The target is a DUF6876 domain-containing protein from Chryseobacterium.

Target sequence: MTKRIKRRNSANELYDNYTFPQKLIQYRNGIHITEGIYDIVHNENFSQIIDIICRHKKNFEVEIWKFSRQHENRFTLMASNTLNIPFLKLENIEADFYFDDLILIKKNRLICLPIEENLY

Starting minibinder: MSIEERALEKFDDELMPKVLEAFAKLEGIDLDDVDNYSKIMLSINFKKGNTYTFYIYRRREDDPDKVNIFKFKVKDDKVEFIEKTEQ

Backbone model:
């Protein structure tokens, strides 16, 4: 397991021990989050981004959301379908996030990590 | 509500109707008949104010394996058609 180092990695690589289903947590507007998302929100100050995802109108049954560092504290949030066709791109989001990227999945009014997708 | 959330709300509630109206006029179709085959990619850049860009993908009638891509930008709440390309 990679410890925190000067070179920043994907958050998915560190948040990788979510292999057993747990009780889902109600977040807002009928959208639930998994334990992994809850932990990232609290440990990594990530509520800003989850709130954006919850605000956006649904486009597909399964949405792939990727949060990626552009430079310094500026990030891109991109959403696509399972065929990798993008439908939303937000650029130059200012955020205080340690890692270089994070991939999330939204489906069935649930936001989860990729490792959690098939548990629910 | 964050600045991103407010921009997304404006994008969805105010600017989308204007872009769709401009697209329907450009293509000579009724706004009510903009079909589900047109896919929209929405782009917002938060650098030095908000830059809103729309990409509308529409399947070509003469070649079902190709799409036309219509790019629009918004300045001062005015929709501007930029270009049509083929993919």

Every structure and every verdict on binding here comes from computation, and none from experiment.

What do D13H+F46Y do to the starting binder?

Prediction: The mutant is expected to bind far more weakly, so the start remains the incumbent, our best design so far. The binder's F46 rests against the target's L90 and I93 and makes a backbone hydrogen bond with E91, while binder D13 only grazes target K57. The mutant cannot be placed reliably. Tyrosine's hydroxyl may suit that greasy patch poorly, though D13H could also contribute.

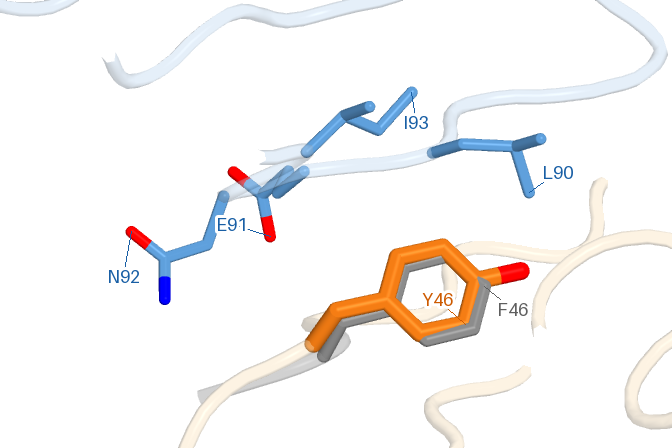
F46Y beside target L90, E91 and I93, with the old side chain gray, the new one orange and target residues blue. Only one of the repeated predictions is pictured each time, with dashes for its possible hydrogen bonds; the text counts only contacts that most of the models share.

How does S43E+N45D, which adds acids to the binder's first strand, fare?

Prediction: The modelled interface improves, and this mutant becomes the incumbent. Where serine hardly reaches the target's K89, the longer E43 lies against it, plausibly helped by their opposite charges. Binder D45 keeps asparagine's hydrogen bond to target N92, although it brings a negative charge close to the target's E91. Either substitution could account for the gain.

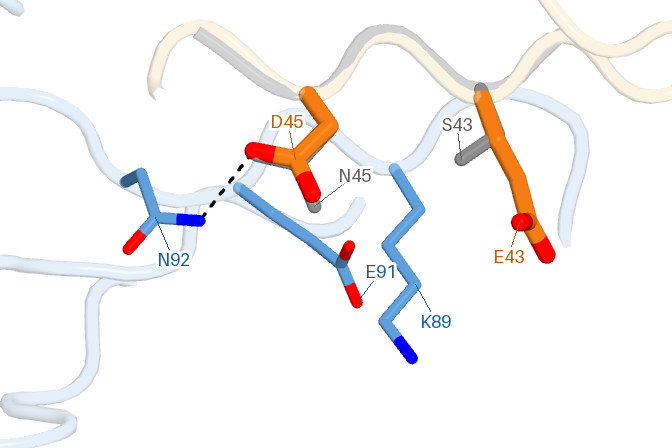
S43E and N45D with target K89, E91 and N92.

What happens with I44D+K47Y?

Prediction: It underperforms badly in silico. In the incumbent, I44 pairs its backbone with target K89 and E91 and sets its side chain on L90, while binder K47 touches target N92. No dependable arrangement emerges for the mutant. Burying a charge against leucine is a likely cost, but the new tyrosine's role is unresolved.

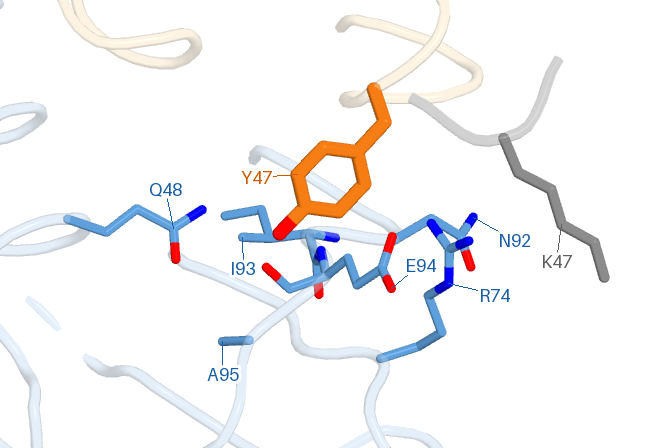
K47Y overlaid on the earlier design's pose, near target N92, I93 and E94.

What if M41I+L42M exchanges hydrophobic residues along the strand?

Prediction: This mutant is predicted to bind more weakly. The binder's M41 spans target P86, F87 and K89, whereas the shorter, branched isoleucine keeps only P86. Binder M42 preserves leucine's backbone bonds and its contact with target L88, so the lost coverage at position 41 is the more likely cause.

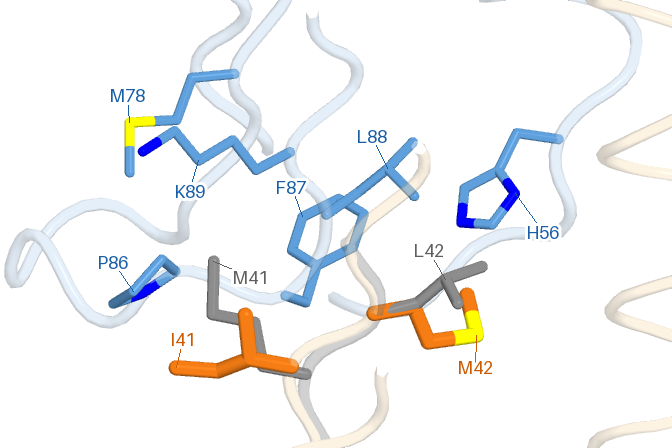
M41I and L42M beside target P86, F87, L88 and K89.

Where does M1R+D45M lead?

Prediction: The modelled interface deteriorates sharply, and the binder sits differently on the target. Its M1 leans on target R55, but arginine, which shares that residue's charge, finds no steady partner. At binder position 45, methionine gives up the hydrogen bond to target N92 and ends up just brushing F87 and L88.

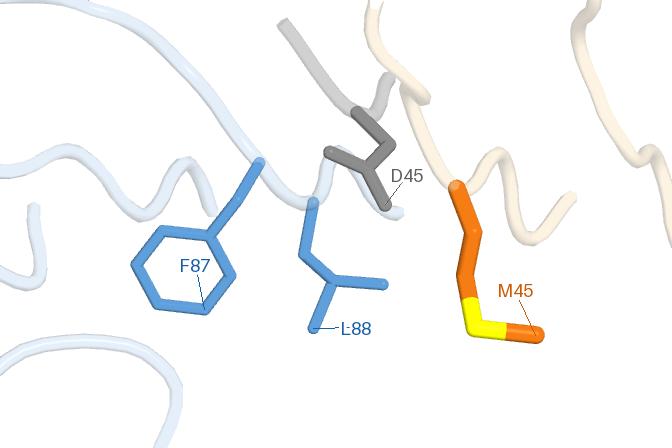
D45M near target F87 and L88, with the old binder superimposed on the new pose.

What comes of D12Y+K39R?

Prediction: The mutant outperforms the incumbent in silico, and both substitutions carry forward. Binder D12 only skims target K57, while tyrosine lies against H56 and K57 and hydrogen-bonds to H56. Binder K39 has no lasting contact, but arginine reaches target I85 and bonds to the backbone of P86. Both positions gain contacts, so neither can claim the credit alone.

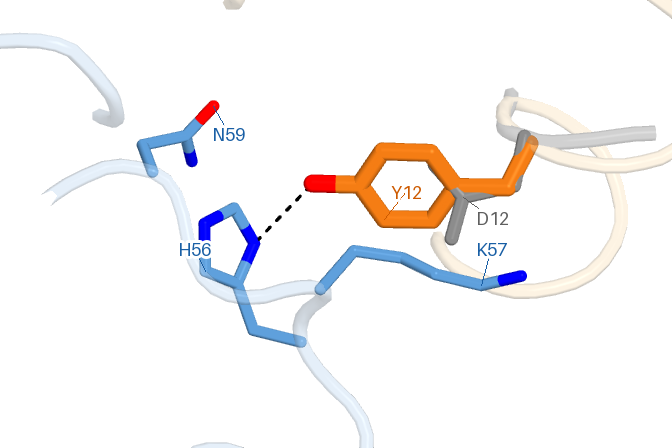
D12Y with target H56, K57 and N59.

How does the new incumbent respond to Y12I+M41D?

Prediction: Binding is computed to be far weaker, and the mutant has no trustworthy placement. Isoleucine's side chain cannot supply the hydrogen bond that Y12 makes to target H56. Binder M41 covers the target from P86 through K89, a largely nonpolar stretch that probably offers little to a short, charged aspartate.

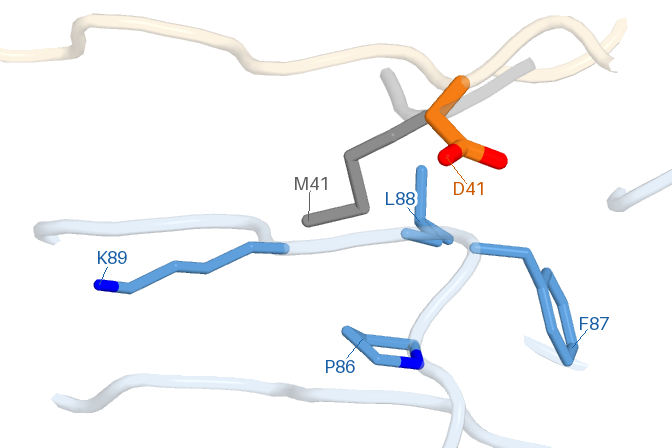
M41D overlaid on the earlier design's pose, beside target P86 through K89.

And what about I40S+M41F?

Prediction: This mutant is predicted to bind more tightly and takes over as the incumbent. F41 meets the same target residues as methionine, P86 through K89, and binder position 40 stays marginal as serine. The contacts do not explain the gain, especially as binder E5 loses a salt bridge to target R28. A broad, rigid ring may simply fit this surface better.

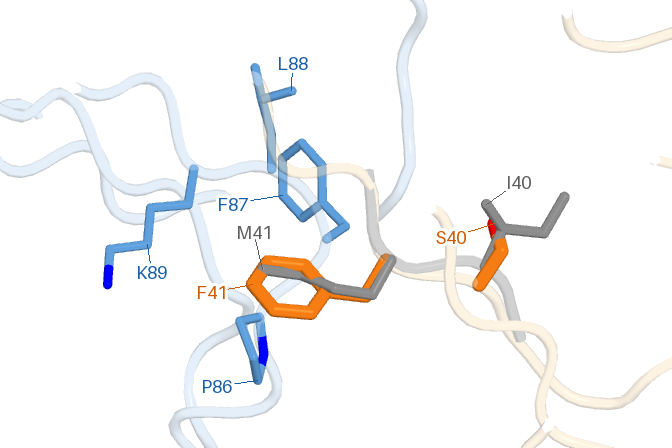
I40S and M41F against target P86, F87, L88 and K89.

What is the effect of changing charges with E4R+E43Q?

Prediction: The mutant underperforms by a wide margin in silico, leaving its position on the target uncertain. The incumbent's E4 hydrogen-bonds to target Q48 and nestles against I52 and I93, a space that may not accommodate a longer, positive arginine. E43Q also removes the binder's negative charge beside target K89.

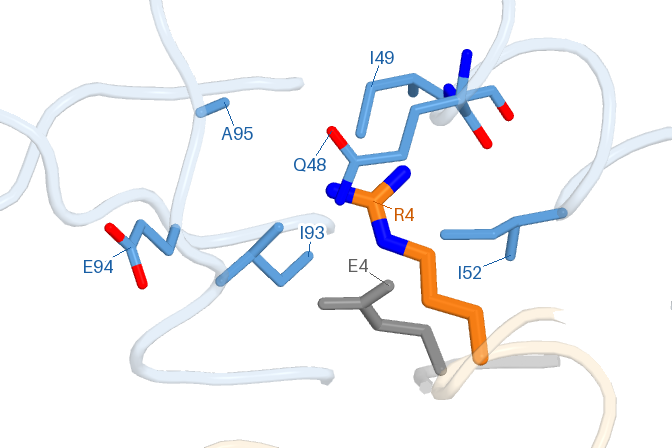
E4R overlaid on the earlier design's pose, among target Q48, I52 and I93.

How does L42Y+K47E compare?

Prediction: The modelled interface deteriorates. Binder Y42 retains the backbone bonds to target F87 and K89 and the contact with L88, and binder E47 even adds a hydrogen bond to target N92. The cause is unclear, though the binder's E43 now sits near the target's E91, so repulsion between acids may play a part.

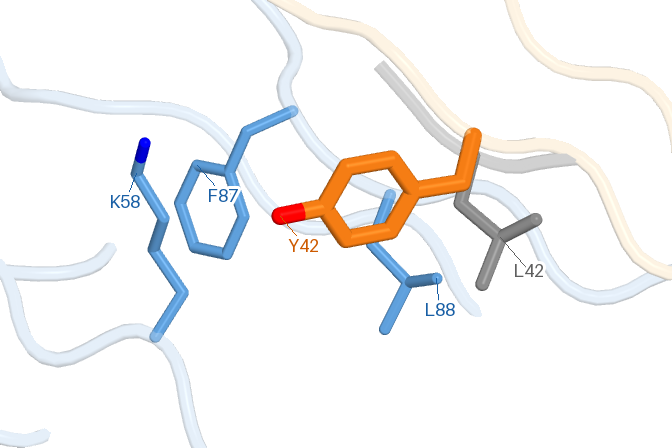
L42Y with target K58, F87 and L88.

What follows from E5L+F41A?

Prediction: Weaker binding is expected. At binder position 5, leucine still touches target D51, I52 and R55, shedding both the like-charge encounter with D51 and the salt bridge to R55. Alanine at binder position 41 reaches only target F87, which may be the larger loss. Contacts also rearrange around the binder's first helix, complicating the comparison.

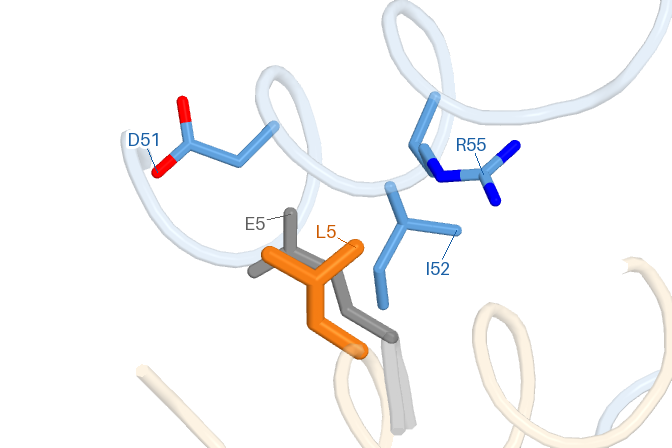
E5L beside target D51, I52 and R55.

What does F41H+D45K change?

Prediction: The mutant is predicted to bind much more weakly. H41 keeps target P86 and F87 but lets go of L88 and K89. Binder K45 lies against the oppositely charged target E91, yet the side-chain hydrogen bond to N92 disappears, as does binder K47's contact there. Matching charges apparently cannot make up for these losses.

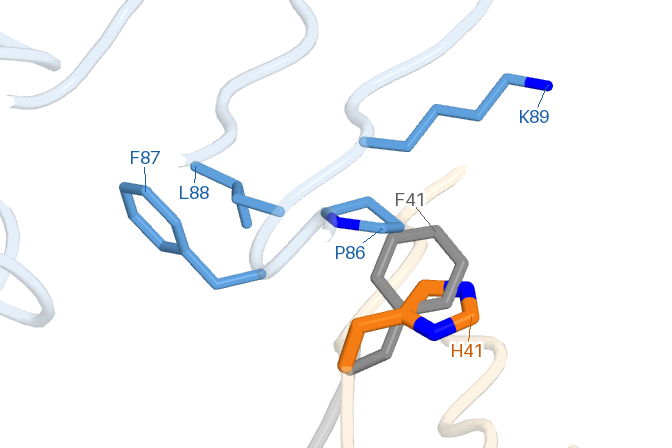
F41H with target P86 through K89.

How do things stand after M1L+Y12E?

Prediction: The modelled interface is about as good as before, and the incumbent stays. Leucine takes over methionine's contact with target R55. Binder E12 loses the hydrogen bond to target H56 and scarcely meets K57. Unless M1L compensates, this suggests that the tyrosine matters less than its contacts imply.

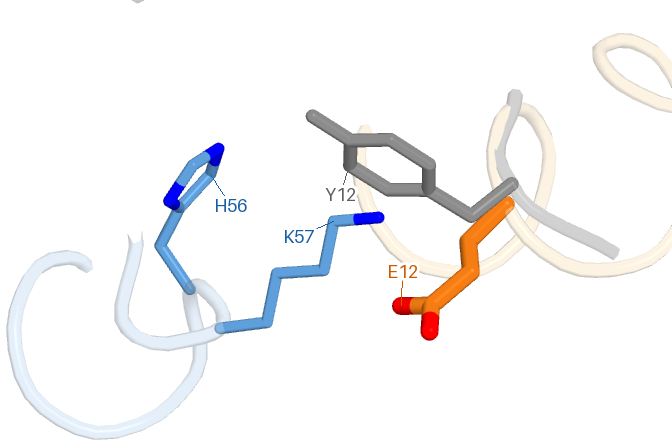
Y12E next to target H56 and K57.

What does R39H+S40M bring?

Prediction: The mutant roughly ties the incumbent in silico and is not carried forward. Where R39 touches target I85, histidine also reaches F60 and F87 and hydrogen-bonds to the backbone of P86. Binder position 40 remains at the fringe as methionine. Extra contacts evidently need not produce a better prediction.

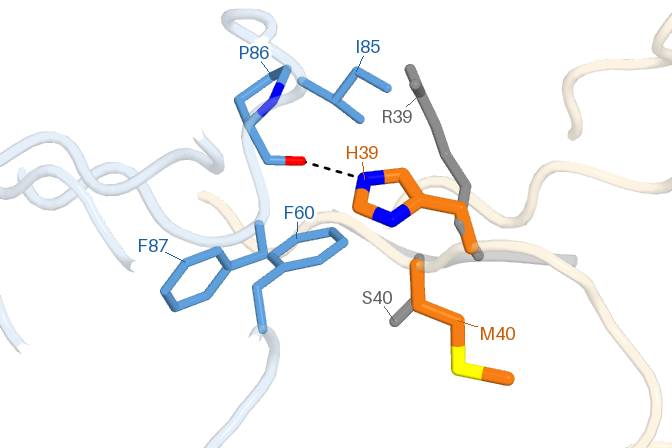
R39H and S40M near target F60, I85, P86 and F87.

How does the strand take F41I+I44N?

Prediction: The modelled interface deteriorates severely, with no reliable docking. Isoleucine probably covers less of the target's P86 to K89 stretch than F41 does. Asparagine at binder position 44 could still make backbone bonds in principle, but it would present a polar amide to the target's nonpolar L90.

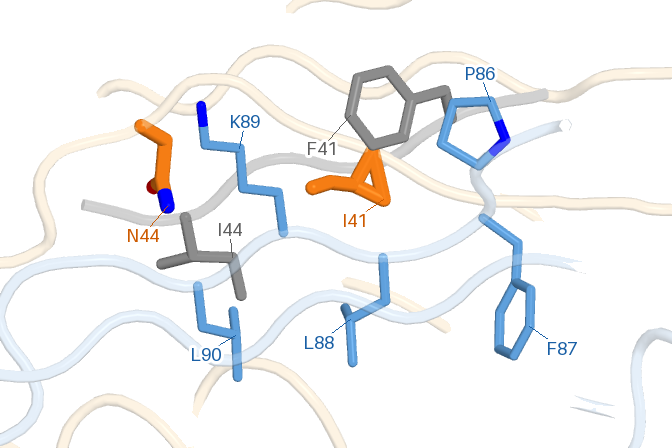
F41I and I44N alongside target P86 through L90.

What is the result of M1W+F46S?

Prediction: It underperforms the incumbent in silico. W1 maintains the contact with target R55. Binder S46 keeps the backbone bond to target E91 but loses the ring's packing against L90 and I93, which suggests that backbone pairing is only part of this position's job. Binder L8 also slips away from target H56.

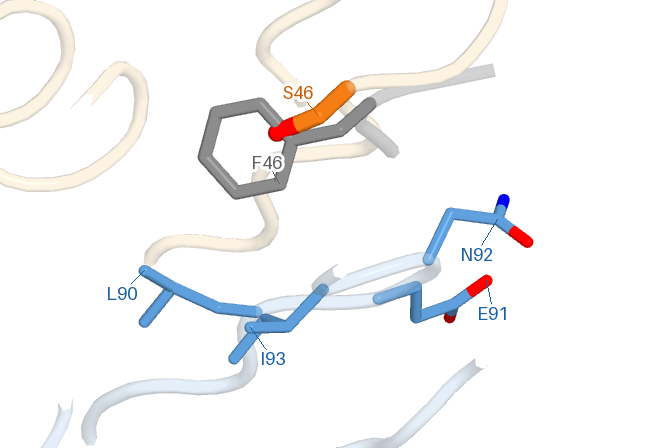
F46S with target L90, E91, N92 and I93.

Where does L8Q+D45E leave the design?

Prediction: Far weaker binding is computed. Binder L8 sits against target H56 and L90, whereas the polar glutamine makes only glancing contacts. E45 is just one carbon longer than aspartate, yet it loses the hydrogen bond to target N92 while staying close to the negative E91. The binder's Y12 and K47 also lose their hold on target K57 and N92, respectively.

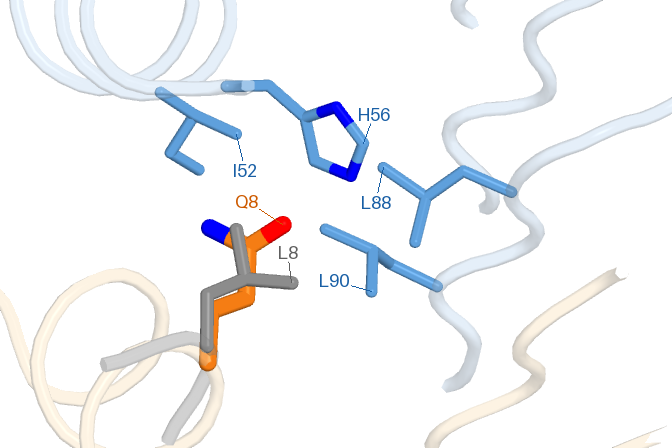
L8Q among target I52, H56, L88 and L90.

What happens under L8Y+I44T?

Prediction: The mutant underperforms heavily in silico, and no convincing complex forms in the model. Both original side chains touch the target's L90. Tyrosine may be too bulky for leucine's place, while threonine keeps isoleucine's branching but offers less nonpolar surface. Their effects cannot be separated here.

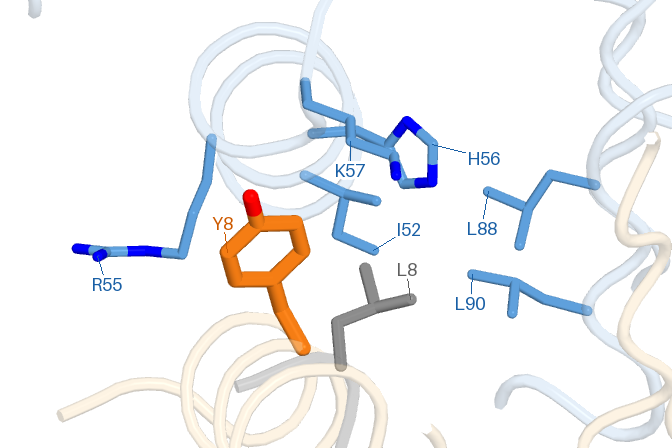
L8Y overlaid on the earlier design's pose, near target I52, H56, L88 and L90.

How does E43V+D45S, which removes acids from the strand, turn out?

Prediction: The modelled interface deteriorates greatly. V43 hardly touches target K89, and binder S45 merely brushes target E91, with no hydrogen bond to N92. The binder shifts, and its L8 leaves target H56. Any relief from repulsion near the target's E91 seems outweighed by the contacts surrendered.

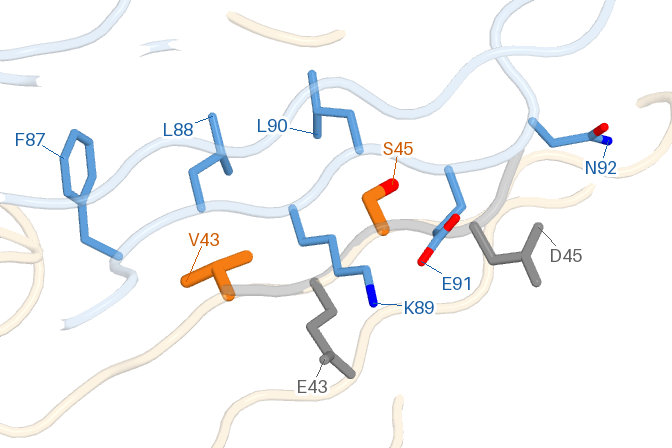
E43V and D45S with target K89, E91 and N92.

The best design overall carries D12Y+K39R+I40S+M41F+S43E+N45D. It is predicted to bind far more tightly than the start, and its interface is modelled with confidence.

Final sequence: MSIEERALEKFYDELMPKVLEAFAKLEGIDLDDVDNYSRSFLEIDFKKGNTYTFYIYRRREDDPDKVNIFKFKVKDDKVEFIEKTEQ

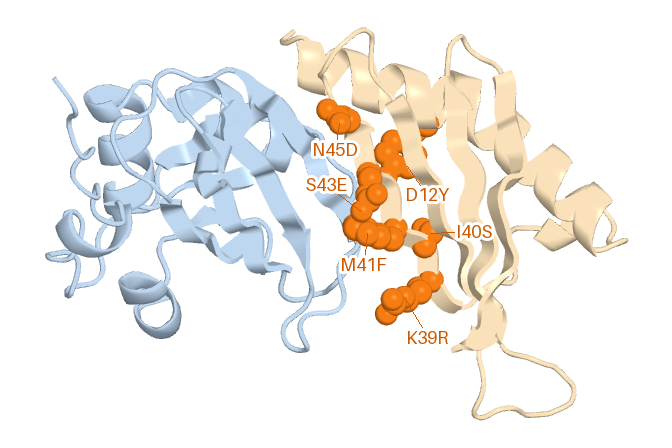
The final complex, with the target pale blue, the binder pale orange and side chains that differ from the start shown as orange spheres.

The predictions favor a binder that pairs its backbone with the target's strand from F87 to E91, using binder positions 42, 44 and 46, and surrounds that pairing with nonpolar side chains. Binder F41 covers target P86 through K89, binder L42 meets target L88, and the binder's L8, I44 and F46 converge on target L90. Because substitutions always come in pairs, the preference at any single position is an inference.

Among the polar contacts, the favored combination is binder E43 against target K89 and binder D45 bonded to target N92. Every mutant that replaces D45 loses that side-chain bond and fares much worse in silico. On the helix, the best design keeps E4 for target Q48 and E5 for target R55. Binder positions 1, 12, 39 and 40 appear more forgiving, since each accepts an alternative with little predicted change.

The predictions argue against small, polar or beta-branched residues at binder position 41, polar residues at 44, and glutamine or tyrosine at 8. They also disfavor the mutants with methionine or tyrosine at 42, serine or tyrosine at 46, and arginine at 1 or 4. Close nonpolar fit and a hydrogen-bonding side chain of suitable length appear to count for more on this target than pairing up every charge.